# Binding a loop on a 2-oxoglutarate dehydrogenase E1 domain

How does a small protein grip a surface made mostly of loop? This site, on the 2-oxoglutarate dehydrogenase E1 component/KDG C-terminal domain-containing protein of Collibacillus ludicampi, offers exposed backbone and small side chains, flanked by charges of both signs. A binder has to replace the hydrogen bonds that water makes there while finding enough nonpolar surface to cover.

The target: MRVLDDPYTANNGKEVERLILCTGKVAIDLSAALETGAFATNRLAIVRVEQLYPFPQDDLLQVLKRYPRLREVVWVQEEPKNMGAWMYMQPRLQALIHTPLRYIGWPERSSPAEGMADVHEGNQKQIIDKTLNFD

The starting 64-residue minibinder: MTYDERLLRYLSEAHRAAAAELRRRKEAKGYRAFLERRGDRVAVIARRDRDGRRRTDTYLMRVR

In silico complex, binder last:
Amino acid sequence: MRVLDDPYTANNGKEVERLILCTGKVAIDLSAALETGAFATNRLAIVRVEQLYPFPQDDLLQVLKRYPRLREVVWVQEEPKNMGAWMYMQPRLQALIHTPLRYIGWPERSSPAEGMADVHEGNQKQIIDKTLNFD
Amino acid sequence: MTYDERLLRYLSEAHRAAAAELRRRKEAKGYRAFLERRGDRVAVIARRDRDGRRRTDTYLMRVR
């Protein structure tokens, strides 16, 4: 299965307003955060993209059909903007959707000297909060 | 015992505290909050009706 849809919203996709696309460990962290009860679940869907190449266009189109009321699509990653999958995914996702496409993750980095590479846990929480605190 | 009180007994102490905080926060914003059993989870549902529009926020907490 190249794209895994969100089990929390399978019953009513019409309430979903934010589609969250992610891969790897961040998907697990987002799901764990939802289990704490801290974030409303009914207006967002977390969809895991298990395979980036070749681009899973047909699977993503099927997912998009389940959520007819989306206001935005968000790509979430834990890597800096230029060091994760965003640069590959952005043009391909933008071609599929008619909503705004947002990035949530670290800003661009050119070298370790430009950032605080070791402030991991605080930054992880900020990414999770920004992704799930949808209002 | 009320229905909500019965549902709270299925939750861990941490989840009961989270539910209470959610209710307080959402009610301060004009929502009505209530609990509902949904399989192996308890939902805290906050709902506000305004000008013919309904806003619902649903928070899920696993039963212990």

All structures and binding changes here are computed predictions, with nothing measured.

The binder lays its third strand along the target's Gly37 to Arg43 loop, with its second helix and second strand nearby. Each variant is built on the baseline, the best design so far. Substitutions always refer to the binder.

## H15Y and T58N

The binder's His15 hydrogen-bonds to the backbone of the target's Glu35, while Thr58 makes backbone hydrogen bonds with Thr41 and Asn42 and rests against the latter. How do H15Y and T58N rate together?

Very harmful, by prediction. No reliable bound arrangement emerges. Tyrosine may be too long for histidine's spot, or asparagine may weaken the strand, but the two cannot be separated.

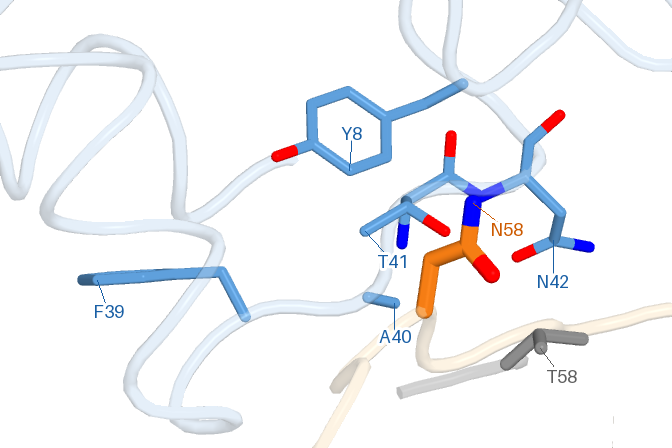
T58N, overlaid on the earlier pose near target Tyr8 and Phe39 to Asn42, with the old side chain gray, the new one orange and the target blue. In every panel, a dashed line is a polar contact in that particular model; the description keeps to bonds found in a majority of the models.

## R55K

The binder's Arg55 forms a salt bridge with the target's Asp135, close to the like-charged Arg43. Does R55K impair binding?

Yes, predicted binding suffers, and the binder's placement becomes uncertain. Lysine keeps the charge, so arginine's reach or flat guanidinium group may matter.

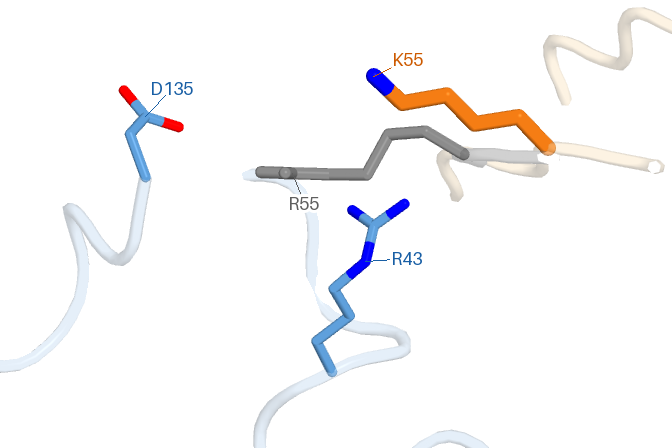
R55K beside target Arg43 and Asp135.

## R41H

On the binder's second strand, Arg41 lies against the target's Tyr8 and pairs with Glu35. Does R41H make it bind better?

Yes, predicted binding goes up, and this becomes the baseline. His41 gives up the salt bridge and only grazes Tyr8, so its contacts do not explain the gain.

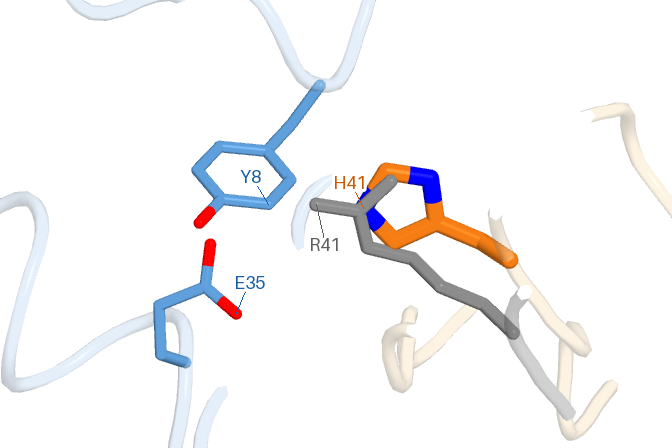
R41H with target Tyr8 and Glu35.

## R25F and R55V

In this baseline, the binder's Arg25 pairs with the target's Asp135, and Arg55 leans against Arg43. What is the verdict on R25F with R55V?

Strongly harmful, the prediction says, with no dependable docking. Removing two positive charges near Asp135 plausibly hurts, though each one's share is unknown.

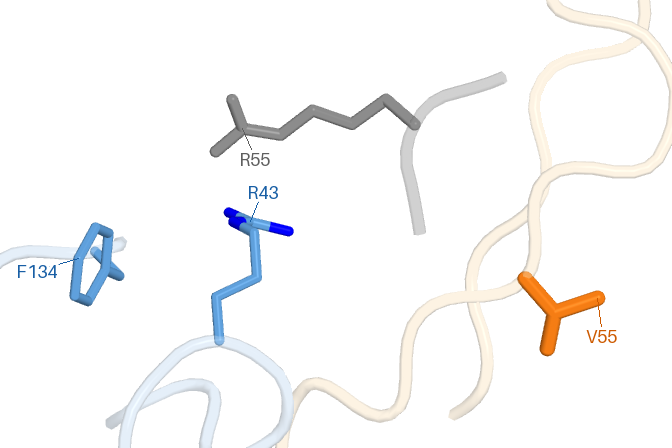
R55V, overlaid on the earlier pose, with target Arg43 and Phe134.

## R55N

R55N puts a short, neutral amide where the binder's Arg55 meets the target's Arg43. Is binding impaired?

Yes, predicted binding drops sharply and the complex is unresolved. Relieving like-charge repulsion seems not to make up for losing arginine, whose flat tip can stack against another arginine.

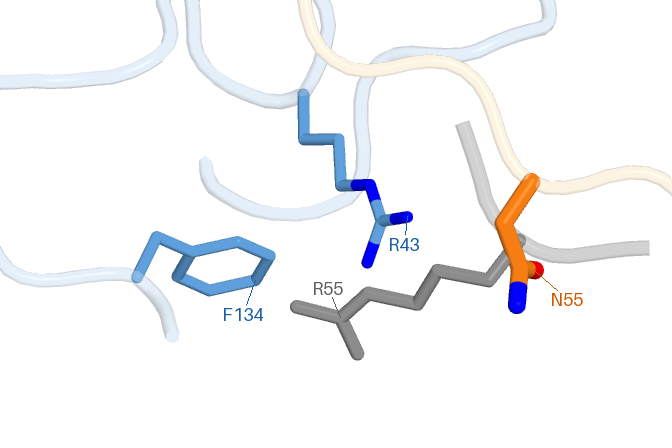
R55N near target Arg43 and Phe134.

## R55I and Y59W

The binder's Arg55 contacts the target's Arg43, while Tyr59 covers Ala38, Phe39 and Ala40 and hydrogen-bonds to Asp135. Do R55I and Y59W improve binding?

No, it is predicted to be far worse, with no trustworthy placement. Losing Arg55 could account for that, so tryptophan's own effect stays unknown.

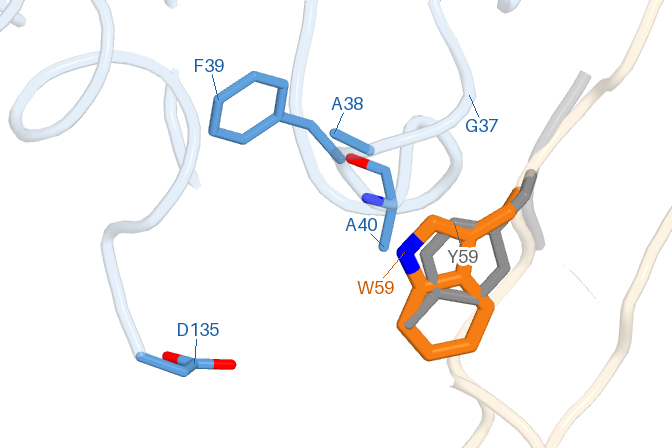
Y59W with target Gly37 to Ala40 and Asp135.

## D57L and T58H

The binder's Asp57 touches the target's Ala40 and pairs with Arg43, near the like-charged Asp135. Thr58 bonds with Thr41 and Asn42. How should we rate D57L with T58H?

As very damaging to predicted binding, with no settled pose. Leucine cannot form the salt bridge, and histidine lacks threonine's strand-favoring branched shape. Either might be responsible.

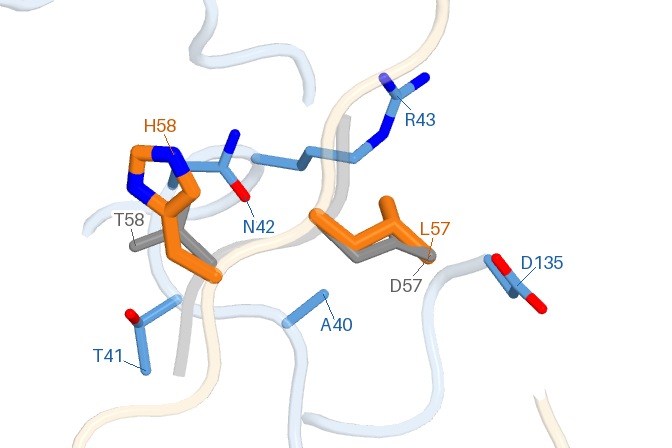
D57L and T58H along target Ala40 to Arg43, with Asp135.

## T56V

The binder's Thr56 makes backbone hydrogen bonds with the target's Asn42 and Arg43. Does T56V, which trades a hydroxyl for a methyl, hurt binding?

Yes, predicted binding weakens. Val56 keeps the bond to Asn42 but loses the one to Arg43, suggesting that shape alone cannot hold this part of the strand in place.

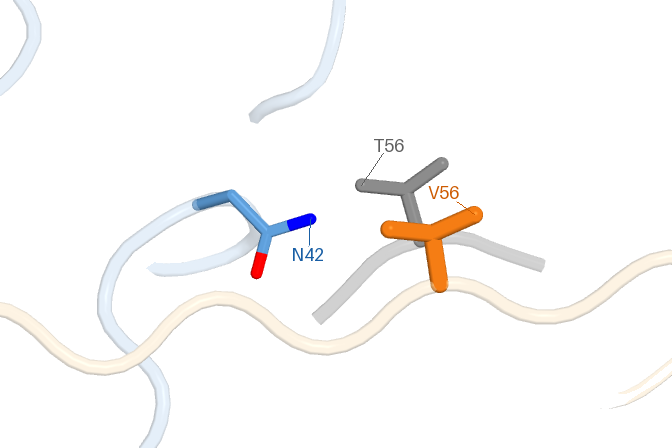
T56V beside target Asn42.

## M61T and R62N

The binder's Met61 sits against the target's Gly37, and Arg62 forms a salt bridge with Glu35. Do M61T and R62N strengthen binding?

No, the prediction is much poorer and offers no credible pose. Both replacements are shorter and may fall short of their partners, but neither is tested alone.

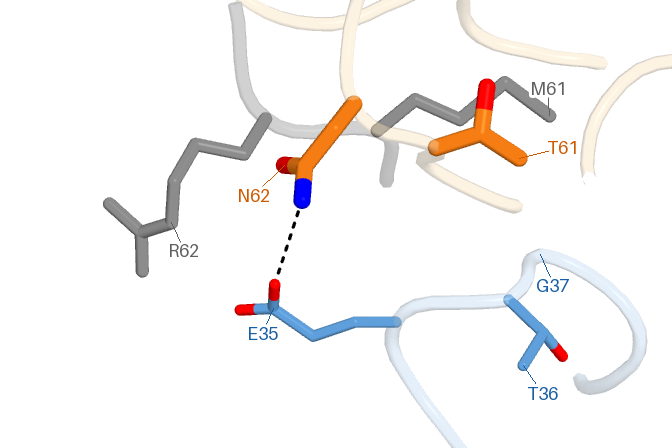
M61T and R62N near target Glu35, Thr36 and Gly37.

## R62K

R62K keeps the positive charge that the binder's Arg62 presents to the target's Glu35. How does it rate?

Neutral, most likely: predicted binding is about the same, and the baseline stays. Lys62 only brushes Glu35, so a firm salt bridge appears dispensable here.

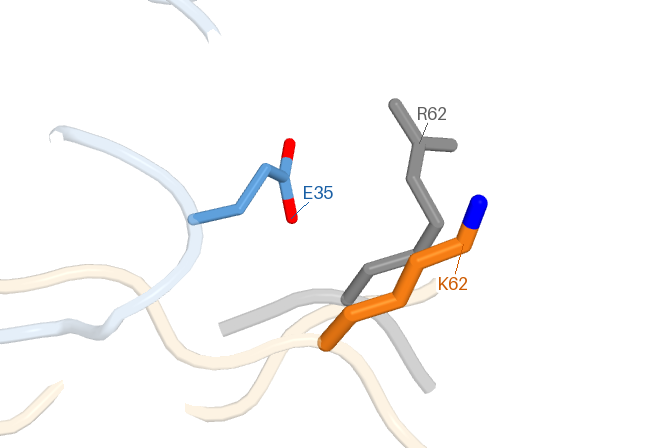
R62K with target Glu35.

## L22N and L60H

The binder's Leu22 grazes the target's Gly37, and Leu60 lightly touches Tyr8, Leu34, Gly37 and Thr41. Do L22N and L60H impair binding?

Yes, severely in the prediction, which cannot place the binder with confidence. Polar replacements may disrupt nonpolar packing at the interface or within the binder, though which one matters is unclear.

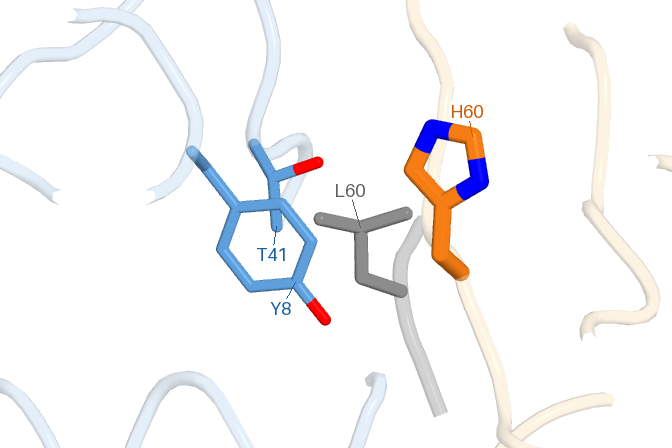
L60H near target Tyr8 and Thr41.

## A18Q

On the binder's second helix, Ala18 just reaches the target's Thr36. Does A18Q give better binding?

Yes, predicted binding rises, and the substitution joins R41H in the baseline. Gln18 lies against Gly37 and Ala38. Those small target residues probably leave room that a longer side chain can fill.

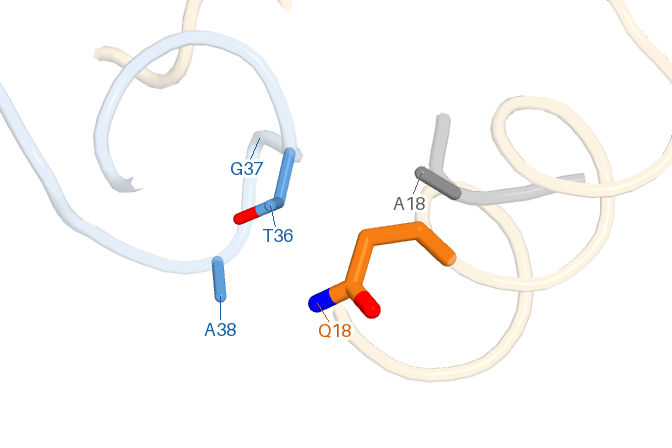
A18Q with target Thr36, Gly37 and Ala38.

## T56S and Y59F

The binder's Thr56 bonds with the target's Asn42 and Arg43, and Tyr59 covers Ala38 to Ala40. How do T56S and Y59F rate, one removing a methyl and the other a hydroxyl?

Harmful, by prediction. Ser56 and Phe59 preserve those contacts, which leaves the decline unexplained. Serine's weaker strand preference or the missing tyrosine hydroxyl could contribute.

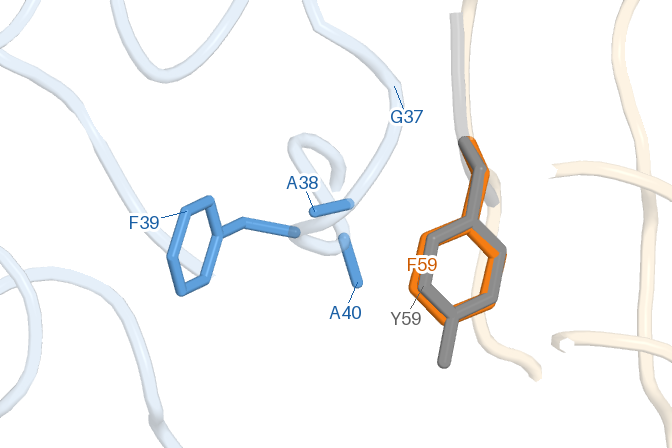
Y59F against target Gly37 to Ala40.

## R55P

The binder's Arg55 now pairs with the target's Asp135, still close to Arg43. Does R55P weaken binding?

Yes, predicted binding falls steeply, and no convincing complex forms. Like the other replacements here, proline lacks the guanidinium group, and its ring may also distort the strand.

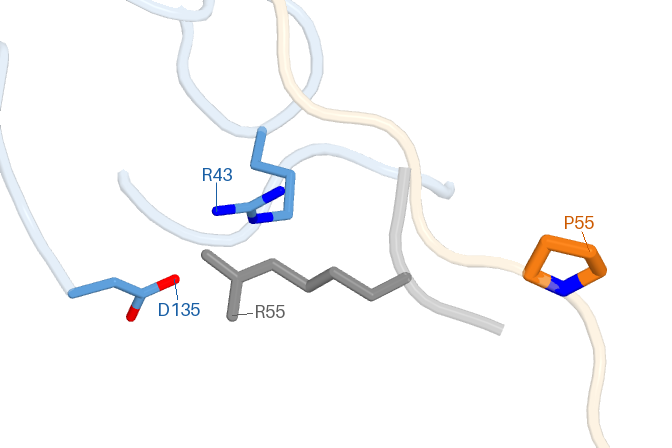
R55P, overlaid on the earlier pose, with target Arg43 and Asp135.

## R24E and L60Y

The binder's Arg24 has no lasting target contact, and Leu60 skims the target's Leu34, Gly37 and Thr41. Do R24E and L60Y improve binding?

Yes, predicted binding goes up, and both enter the baseline. Tyr60 settles against Pro7 and Tyr8, surfaces well suited to an aromatic ring, while Glu24 makes no steady contact. The new packing is a plausible explanation, but the charge reversal may contribute too.

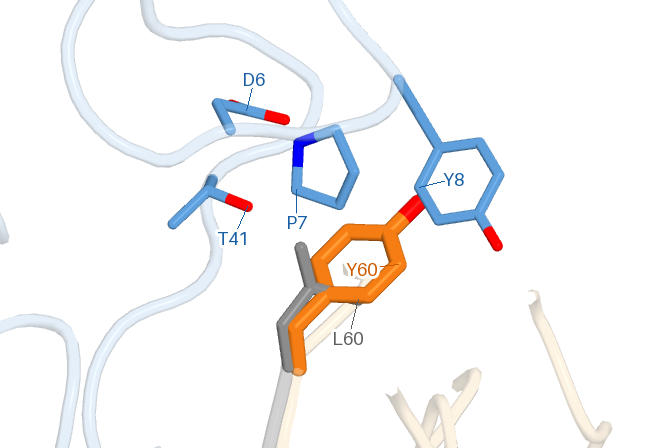
L60Y with target Asp6, Pro7, Tyr8 and Thr41.

## L22M

The binder's Leu22 makes glancing contact with the target's Gly37 and Ala38. What is the verdict on L22M?

Very harmful to predicted binding, so the baseline stands. Met22 presses against Ala38, but the binder's Thr56 loses its backbone hydrogen bond with Arg43. The longer side chain may nudge the binder out of alignment with the loop.

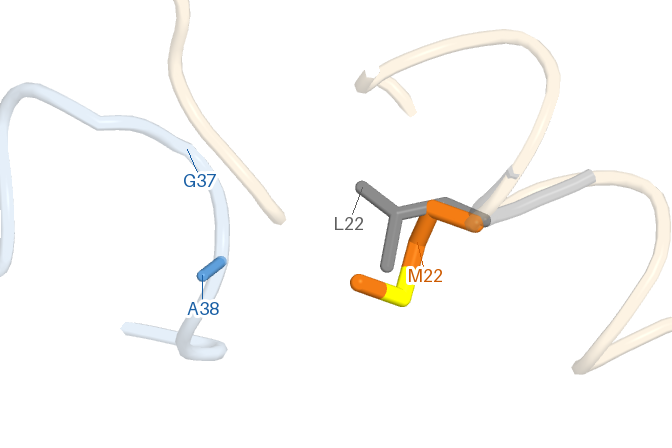
L22M beside target Gly37 and Ala38.

## What this target wants

The best design carries A18Q, R24E, R41H and L60Y. Its predicted binding is far better than the starting design's, and its interface is modelled with confidence.

Its sequence: MTYDERLLRYLSEAHRAQAAELRERKEAKGYRAFLERRGDHVAVIARRDRDGRRRTDTYYMRVR

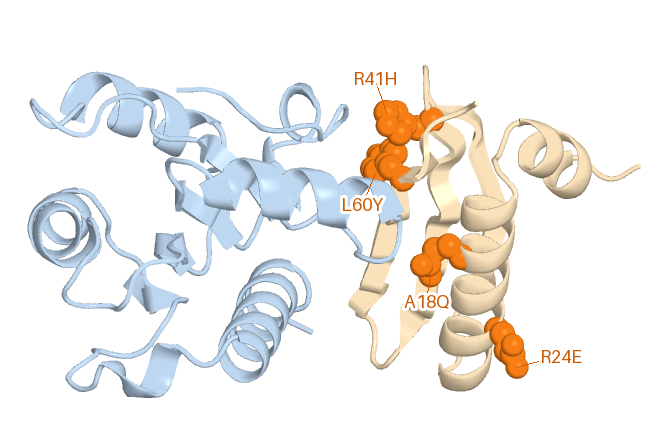
The final complex, with the target pale blue, the binder pale orange and the substituted side chains as orange spheres.

The predictions favor an interface carried by binder positions 55 to 62. They want arginine at 55, beside the target's Arg43 and Asp135, and threonine at 56, bonding with Asn42 and Arg43. The best design also keeps Asp57 paired with Arg43, Thr58 bonded backbone to backbone with Thr41, Tyr59 over Ala38 to Ala40, and Met61 against Gly37, though these four were only changed in pairs. Position 62, facing Glu35, accepts arginine or lysine.

Around that strand, the predictions favor binder Gln18 against the target's Gly37 and Ala38, and a compact His41, which ends up against Pro7. Tyr60, gained together with Glu24, covers Pro7 and Tyr8, while His15 keeps its bond to the Glu35 backbone.

The changes they disfavor include replacing Arg55, even with lysine, putting valine at 56, and swapping Leu22 for methionine. Extra packing appears worthwhile only while the strand keeps its hydrogen bonds to the loop.